# A nanobody against a Clonostachys EthD domain protein

The starting design is a nanobody (VHH) that sits across a helical stretch, a loop and a strand of an EthD domain-containing protein from Clonostachys. All structures and binding outcomes here come from computation, and none has been measured.

Target sequence: MFSQSNITVLYQSCPDGNGSFNIEYYVEKHMKLVEKAWKAVGIQAWQVIKFAGQPAGSPQPYCAAAIVTFDSRDGAERALQAEETKEVFGDVPNFTNLTPLLMTGDVSGRWVTSSSEQC

Starting nanobody: EVQLVESGGGLVQAGESLRLSCAASGSLSIIYAYGWYRQPPGKQREGVAAISSSGKIKYAESVKGRFAISKANAKNTVYLQMNSLRPEDTAVYYCKVWELNYGYWGQGTQVTVSS

Residues are numbered sequentially along each chain, not by an antibody scheme. The binder's CDR1 and CDR2 cover the helical stretch, from target K86 to N94. CDR3 reaches from there along the loop to target L102, while framework residues Y37 and W105 rest against target N97. Each mutant is made from the current lead, the best design so far, and compared with it.

## CDR3 and the target strand

How does N101D affect the binder's recognition of the target?

Predicted recognition suffers badly. Binder N101 packs against target L101 and L102 and hydrogen-bonds to the L102 backbone, whereas the mutant has no reliable placement. Aspartate lacks asparagine's side-chain hydrogen-bond donor and puts a charge beside leucines, which may be the cost.

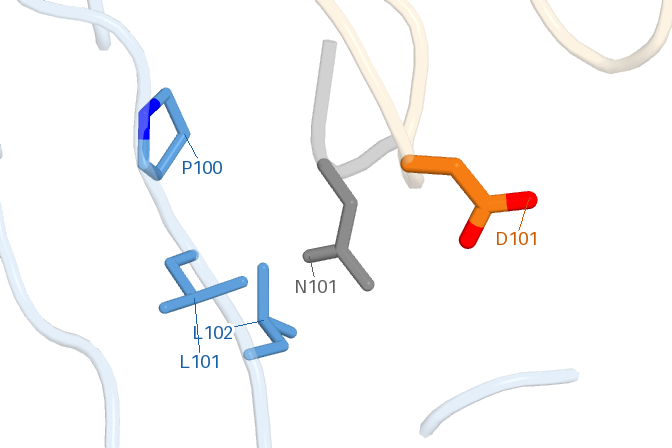
N101D near target P100, L101 and L102, with the old side chain gray, the new one orange and target residues blue. Here and below, any dashes link polar atoms that lie close in one sampled model; the text follows the consensus of the predictions, so the two can differ.

N101D together with Y102W: good idea or bad idea for binding?

Bad idea; predicted binding drops sharply. Binder Y102 only grazes target T99 and P100, and enlarging it does not make up for replacing N101. The complex again has no dependable arrangement.

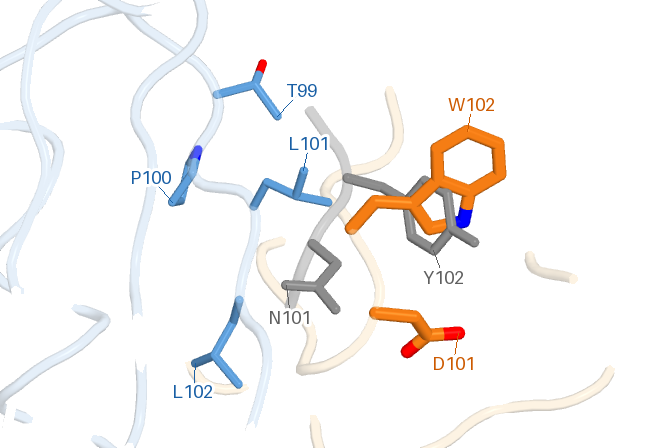
N101D and Y102W beside target T99, P100, L101 and L102.

Is a mutant with Y32F, W98I, N101G and Y102R expected to bind less well than the current lead?

Yes, much weaker binding is expected, and its position is uncertain. In the lead, binder Y32 lies against target K86 and F89. Binder W98 spans target V92, P93 and N97 and hydrogen-bonds to the L98 backbone. Isoleucine could hardly cover that surface, though any of the replacements may share the blame.

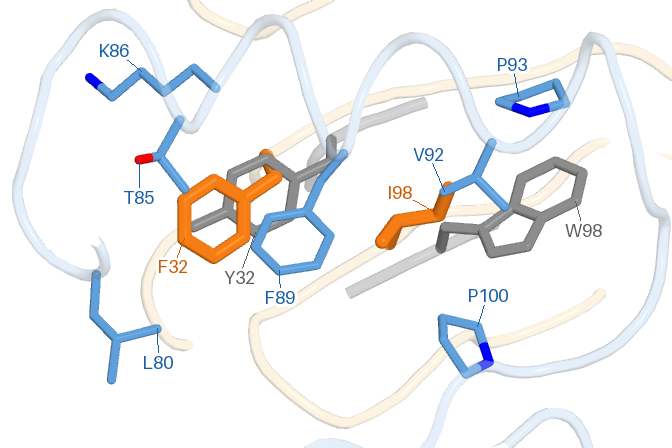
W98I and Y32F with target residues including K86, F89, V92 and P93.

What does Y102W alone do to recognition?

It is predicted to make recognition far worse, leaving no trustworthy pose. The tyrosine's faint contact with target T99 and P100 does not explain so large an effect. The bulkier ring might disturb the shape of CDR3.

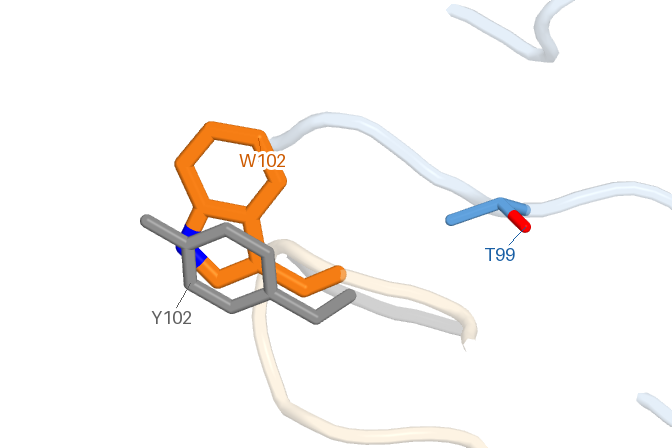
Y102W next to target T99.

## The CDR loops along the helix and strand

Is combining Y32R, A33V, S54A and Y102V good or bad for binding?

Bad; computed affinity falls steeply, and no clear binding mode emerges. Arginine replaces an aromatic ring beside target F89 and brings positive charge near target K86. Valine adds bulk where binder A33 meets target P93, and alanine cannot keep the hydrogen bond from binder S54 to target E87. These possible costs cannot be separated from that of Y102V.

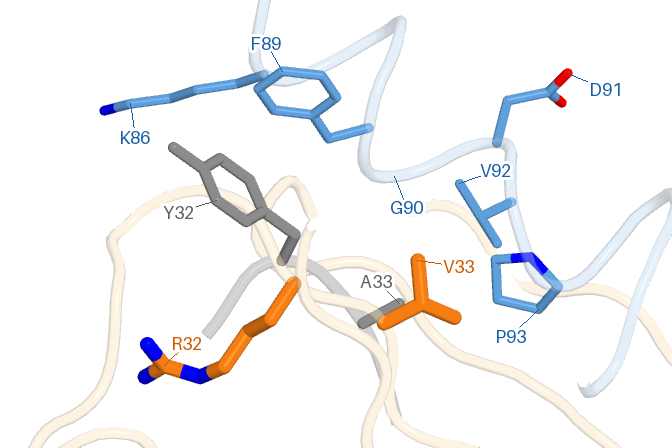
Y32R and A33V laid onto the lead's pose, near target K86, F89, G90 and P93.

Are S53E, S54T, N101H and G103S together expected to weaken binding?

Yes, a large loss is predicted, with no settled pose. Binder S53 and G103 only brush target K86 and T99 respectively, while S54 and N101 both make hydrogen bonds. Threonine retains a hydroxyl, so the new charge at 53 or the larger CDR3 side chains seem likelier causes.

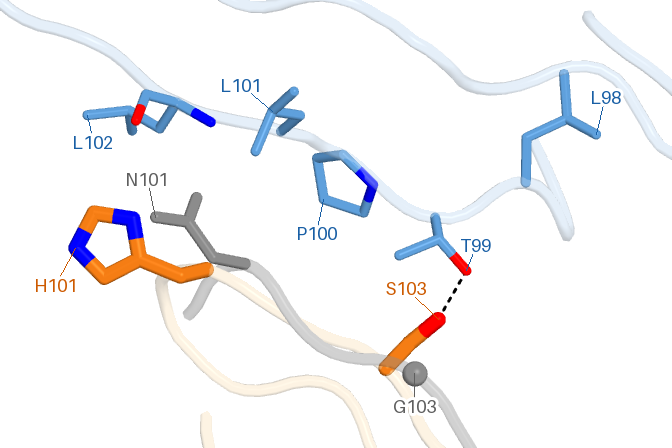
N101H and G103S alongside target L98 through L102.

What is the effect of Y34W with N101D on recognition?

Modelled recognition deteriorates greatly, and the binder cannot be placed with confidence. Binder Y34 has no lasting target contact, while N101 holds the target strand. N101D alone produces a similar loss, so this mutant says little about Y34W.

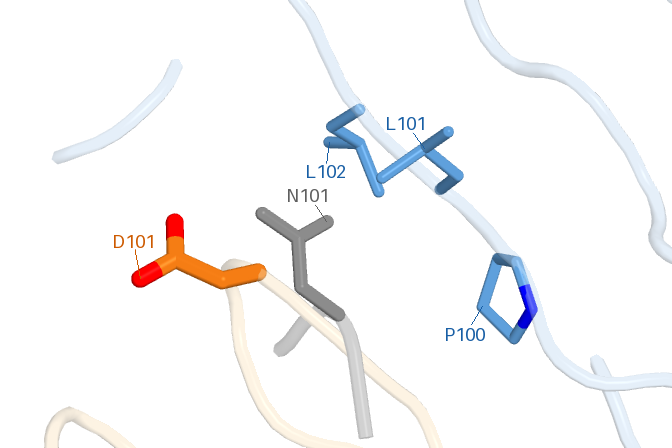
N101D facing target P100, L101 and L102.

S52A plus G103D: help or harm?

Harm; predicted binding is far weaker and the pose is unresolved. Binder S52 lies against target G90, and G103 skims target T99. Removing the hydroxyl or restricting the glycine's flexible backbone could each matter.

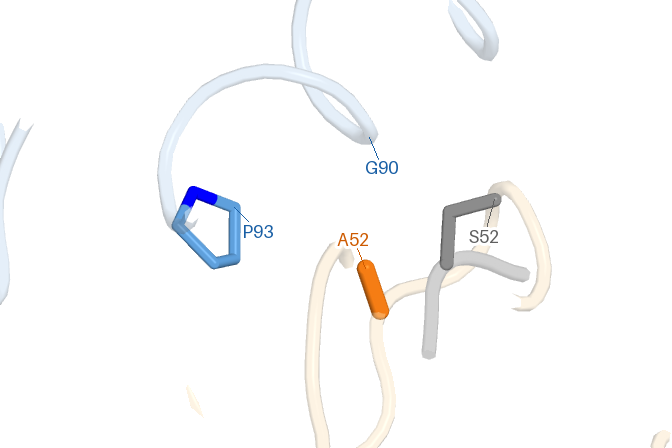
S52A near target G90 and P93.

Is poorer binding expected from G103Y?

Yes, much poorer binding is predicted, without a convincing pose. Binder G103 is just within reach of target T99. A tyrosine there may crowd the target loop or hinder a bend that glycine makes easily.

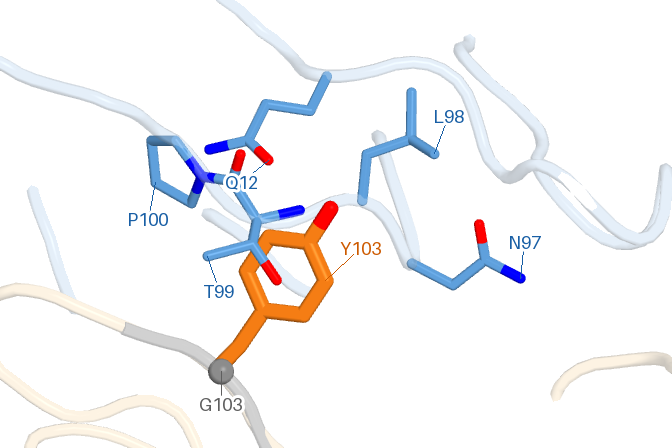
G103Y laid onto the lead's pose, near target N97, L98, T99 and P100.

How well does a mutant with A33H and G103L recognise the target?

Far less well, according to the prediction, which finds no firm placement. Binder A33 fits against target P93 with only a methyl group, and G103 passes target T99 with no side chain. Both replacements add bulk where room may be scarce.

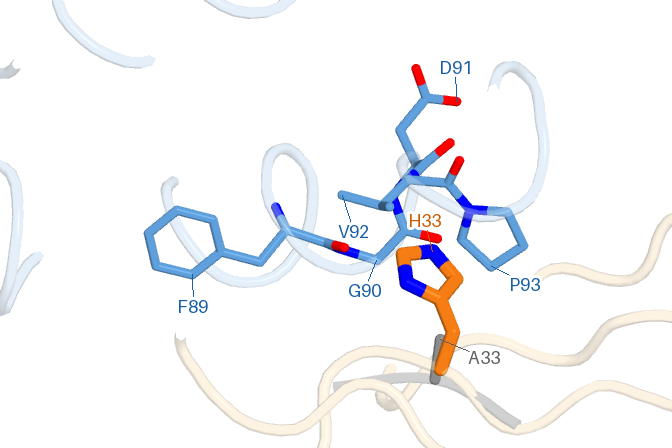
A33H laid onto the lead's pose, beside target F89 through P93.

Are K56R and L100Y a good pairing for binding?

No; computed binding drops heavily and the arrangement is uncertain. Binder K56 forms a salt bridge with target E87, and binder L100 nestles against target F89 and L102. Arginine keeps the charge, so fitting tyrosine into the leucine's hydrophobic site may be the harder change, but neither is tested alone.

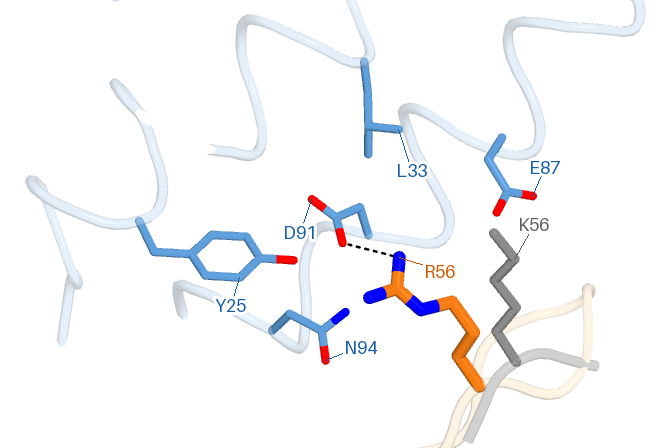
K56R with target residues including E87, D91 and N94.

Is the mutant with Y32L, S53A, K96R and G103D expected to bind less well?

Yes, weaker binding is expected. Binder L32 keeps target F89 and trades K86 for V92 and P100. Binder A53 and I30 reach target F89, binder W98 gains target T99, and D103 only grazes it.

However, binder R96 loses the lysine's hydrogen bonds to target T99 and the N97 backbone. Binder Y37 also leaves target N97, and A33 and A50 leave target P93. The new packing apparently cannot repay the lost grip on these sites.

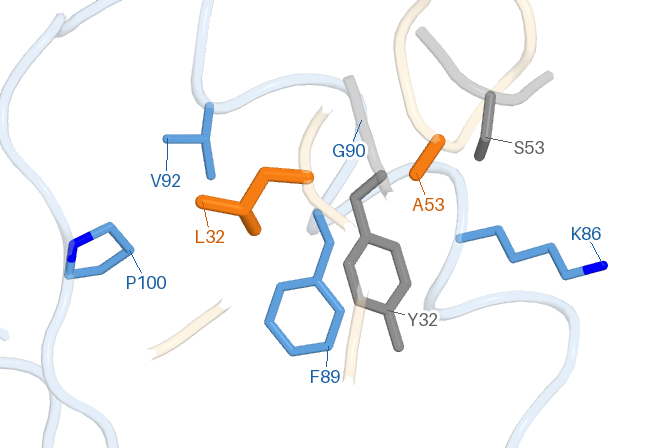
Y32L and S53A near target K86, F89, G90, V92 and P100.

## CDR1 and the edge of CDR2

What do I30P and S54T do to recognition?

Predicted recognition improves, and this mutant becomes the current lead. Binder T54 keeps the hydrogen bond to target E87 and now packs against it too, plausibly through its extra methyl group. Binder K58 gives up its hydrogen bond to the target N94 backbone. Position 30 has no steady target contact before or after, though proline may stiffen CDR1. Either replacement could be responsible.

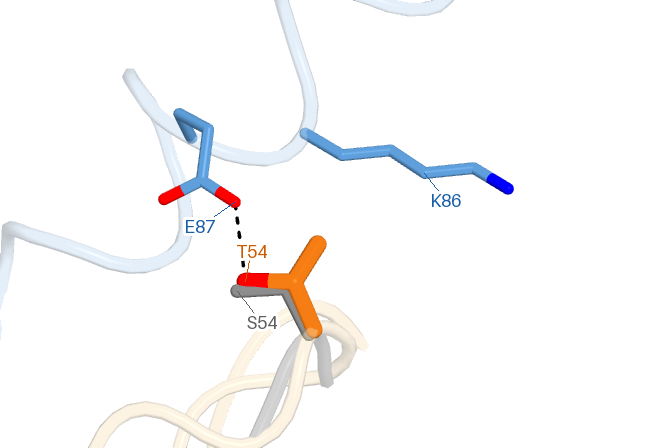
S54T beside target K86 and E87.

Y34W on this lead: good idea or bad?

Good idea; predicted affinity rises, and the replacement is carried forward. Neither ring at binder position 34 makes steady contact with the target, but binder Y32 shifts from target K86 to V92. The effect seems indirect, perhaps through packing within the nanobody that supports its loops.

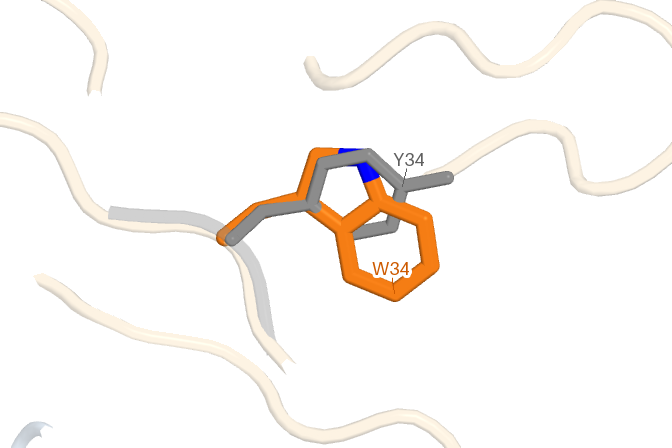
Y34W, with no target residue close enough to be drawn.

## The tips of CDR3 and CDR1

Is N101D with Y102W expected to weaken the lead that now carries P30, W34 and T54?

Yes, far weaker binding is expected. Binder D101 still packs against target L102 but loses the backbone hydrogen bond and the contact with target L101. Binder W102 only skims target T99 and P100, and binder Y32 swings back from target V92 to K86.

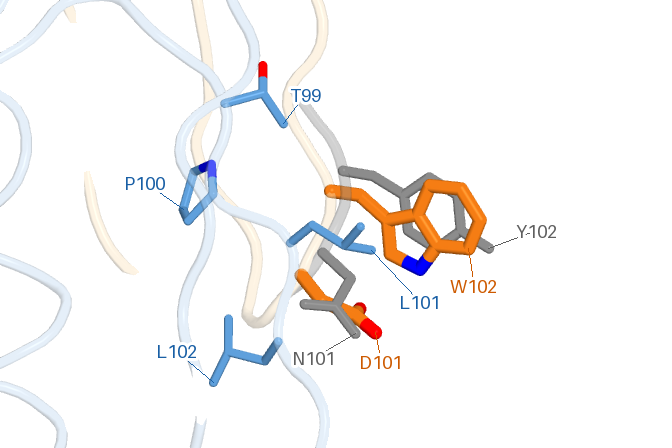
N101D and Y102W near target T99, P100, L101 and L102.

How does Y102W by itself affect recognition in this lead?

Predicted recognition suffers, though less than with the pair, which suggests that N101D adds its own cost. Like tyrosine, the tryptophan merely brushes target T99. Meanwhile binder W105 loses target N97, and binder Y32 exchanges target V92 for K86.

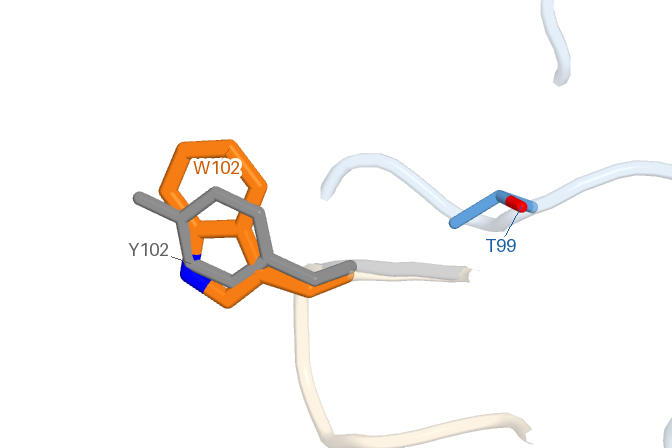
Y102W close to target T99.

Is S29G good or bad for binding?

Neither, really. Predicted binding holds steady, and the lead stays unchanged. Binder position 29 has no steady target contact with either residue. Binder Y32 again moves from target V92 to K86, so that shift alone seems a poor guide to the outcome.

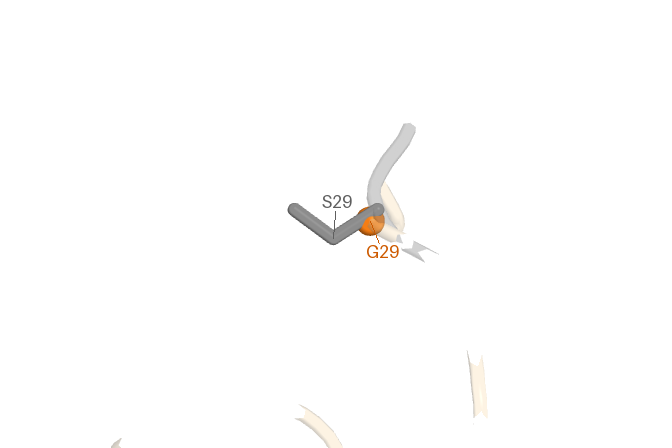
S29G, with no target residue near enough to be shown.

Is weaker binding predicted for S29G, E99G, N101D and Y102W together?

No; better binding is predicted, and this mutant becomes the lead. Binder positions 29 and 99 have no steady target contact before or after. Binder D101 retains only its packing on target L102, W102 grazes target T99 and P100, and binder Y32 loses target V92, so the contacts do not explain the gain.

N101D with Y102W fares badly on the same lead and S29G alone is neutral, which points to E99G. Glycine may let CDR3 accommodate the new residues, and removing the glutamate offsets the charge added by D101. E99G is never tested alone, however, so the benefit may need the combination.

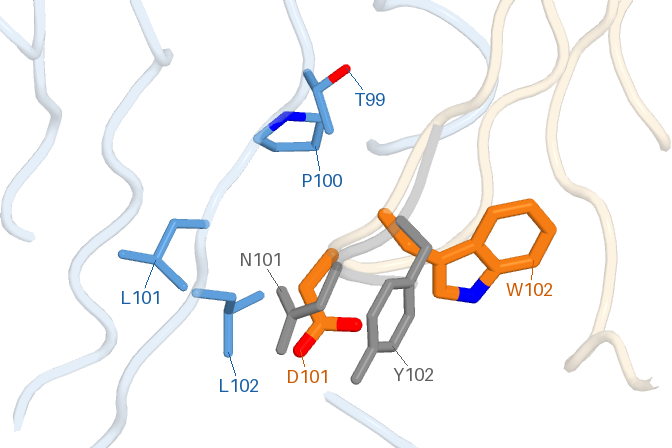
N101D and Y102W alongside target T99, P100, L101 and L102.

## The whole interface

That last mutant is the best overall, carrying S29G, I30P, Y34W, S54T, E99G, N101D and Y102W. It is predicted to bind far better than the start, with a confidently modelled interface.

Final nanobody: EVQLVESGGGLVQAGESLRLSCAASGSLGPIYAWGWYRQPPGKQREGVAAISSTGKIKYAESVKGRFAISKANAKNTVYLQMNSLRPEDTAVYYCKVWGLDWGYWGQGTQVTVSS

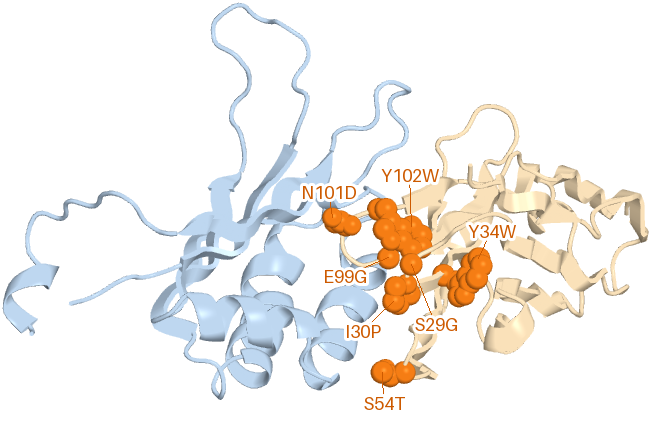
The final complex, with the target pale blue, the binder pale orange and side chains that differ from the start as orange spheres.

On the target's helical stretch, the predictions favor hydrophobic cover for F89 from binder Y32 and L100, and small residues at binder positions 33, 50 and 52 against P93 and G90. Target E87 suits a positive partner and a hydroxyl, supplied by binder K56 and T54.

At the target loop, they favor the broad ring of binder W98, which covers V92, P93 and N97 and bonds to the L98 backbone. Binder K96 donates hydrogen bonds to target T99 and the N97 backbone, with binder Y37 and W105 packing on N97. Binder L100 and D101 cover target L102. Several of these preferences rest on retained contacts rather than individual tests.

The predictions argue against replacing binder G103 and, less clearly, against enlarging A33 or changing K96, W98 or L100. They disfavor N101D and Y102W except alongside S29G and E99G. They also favor changes off the contact surface, such as Y34W, that may help hold the loops in place.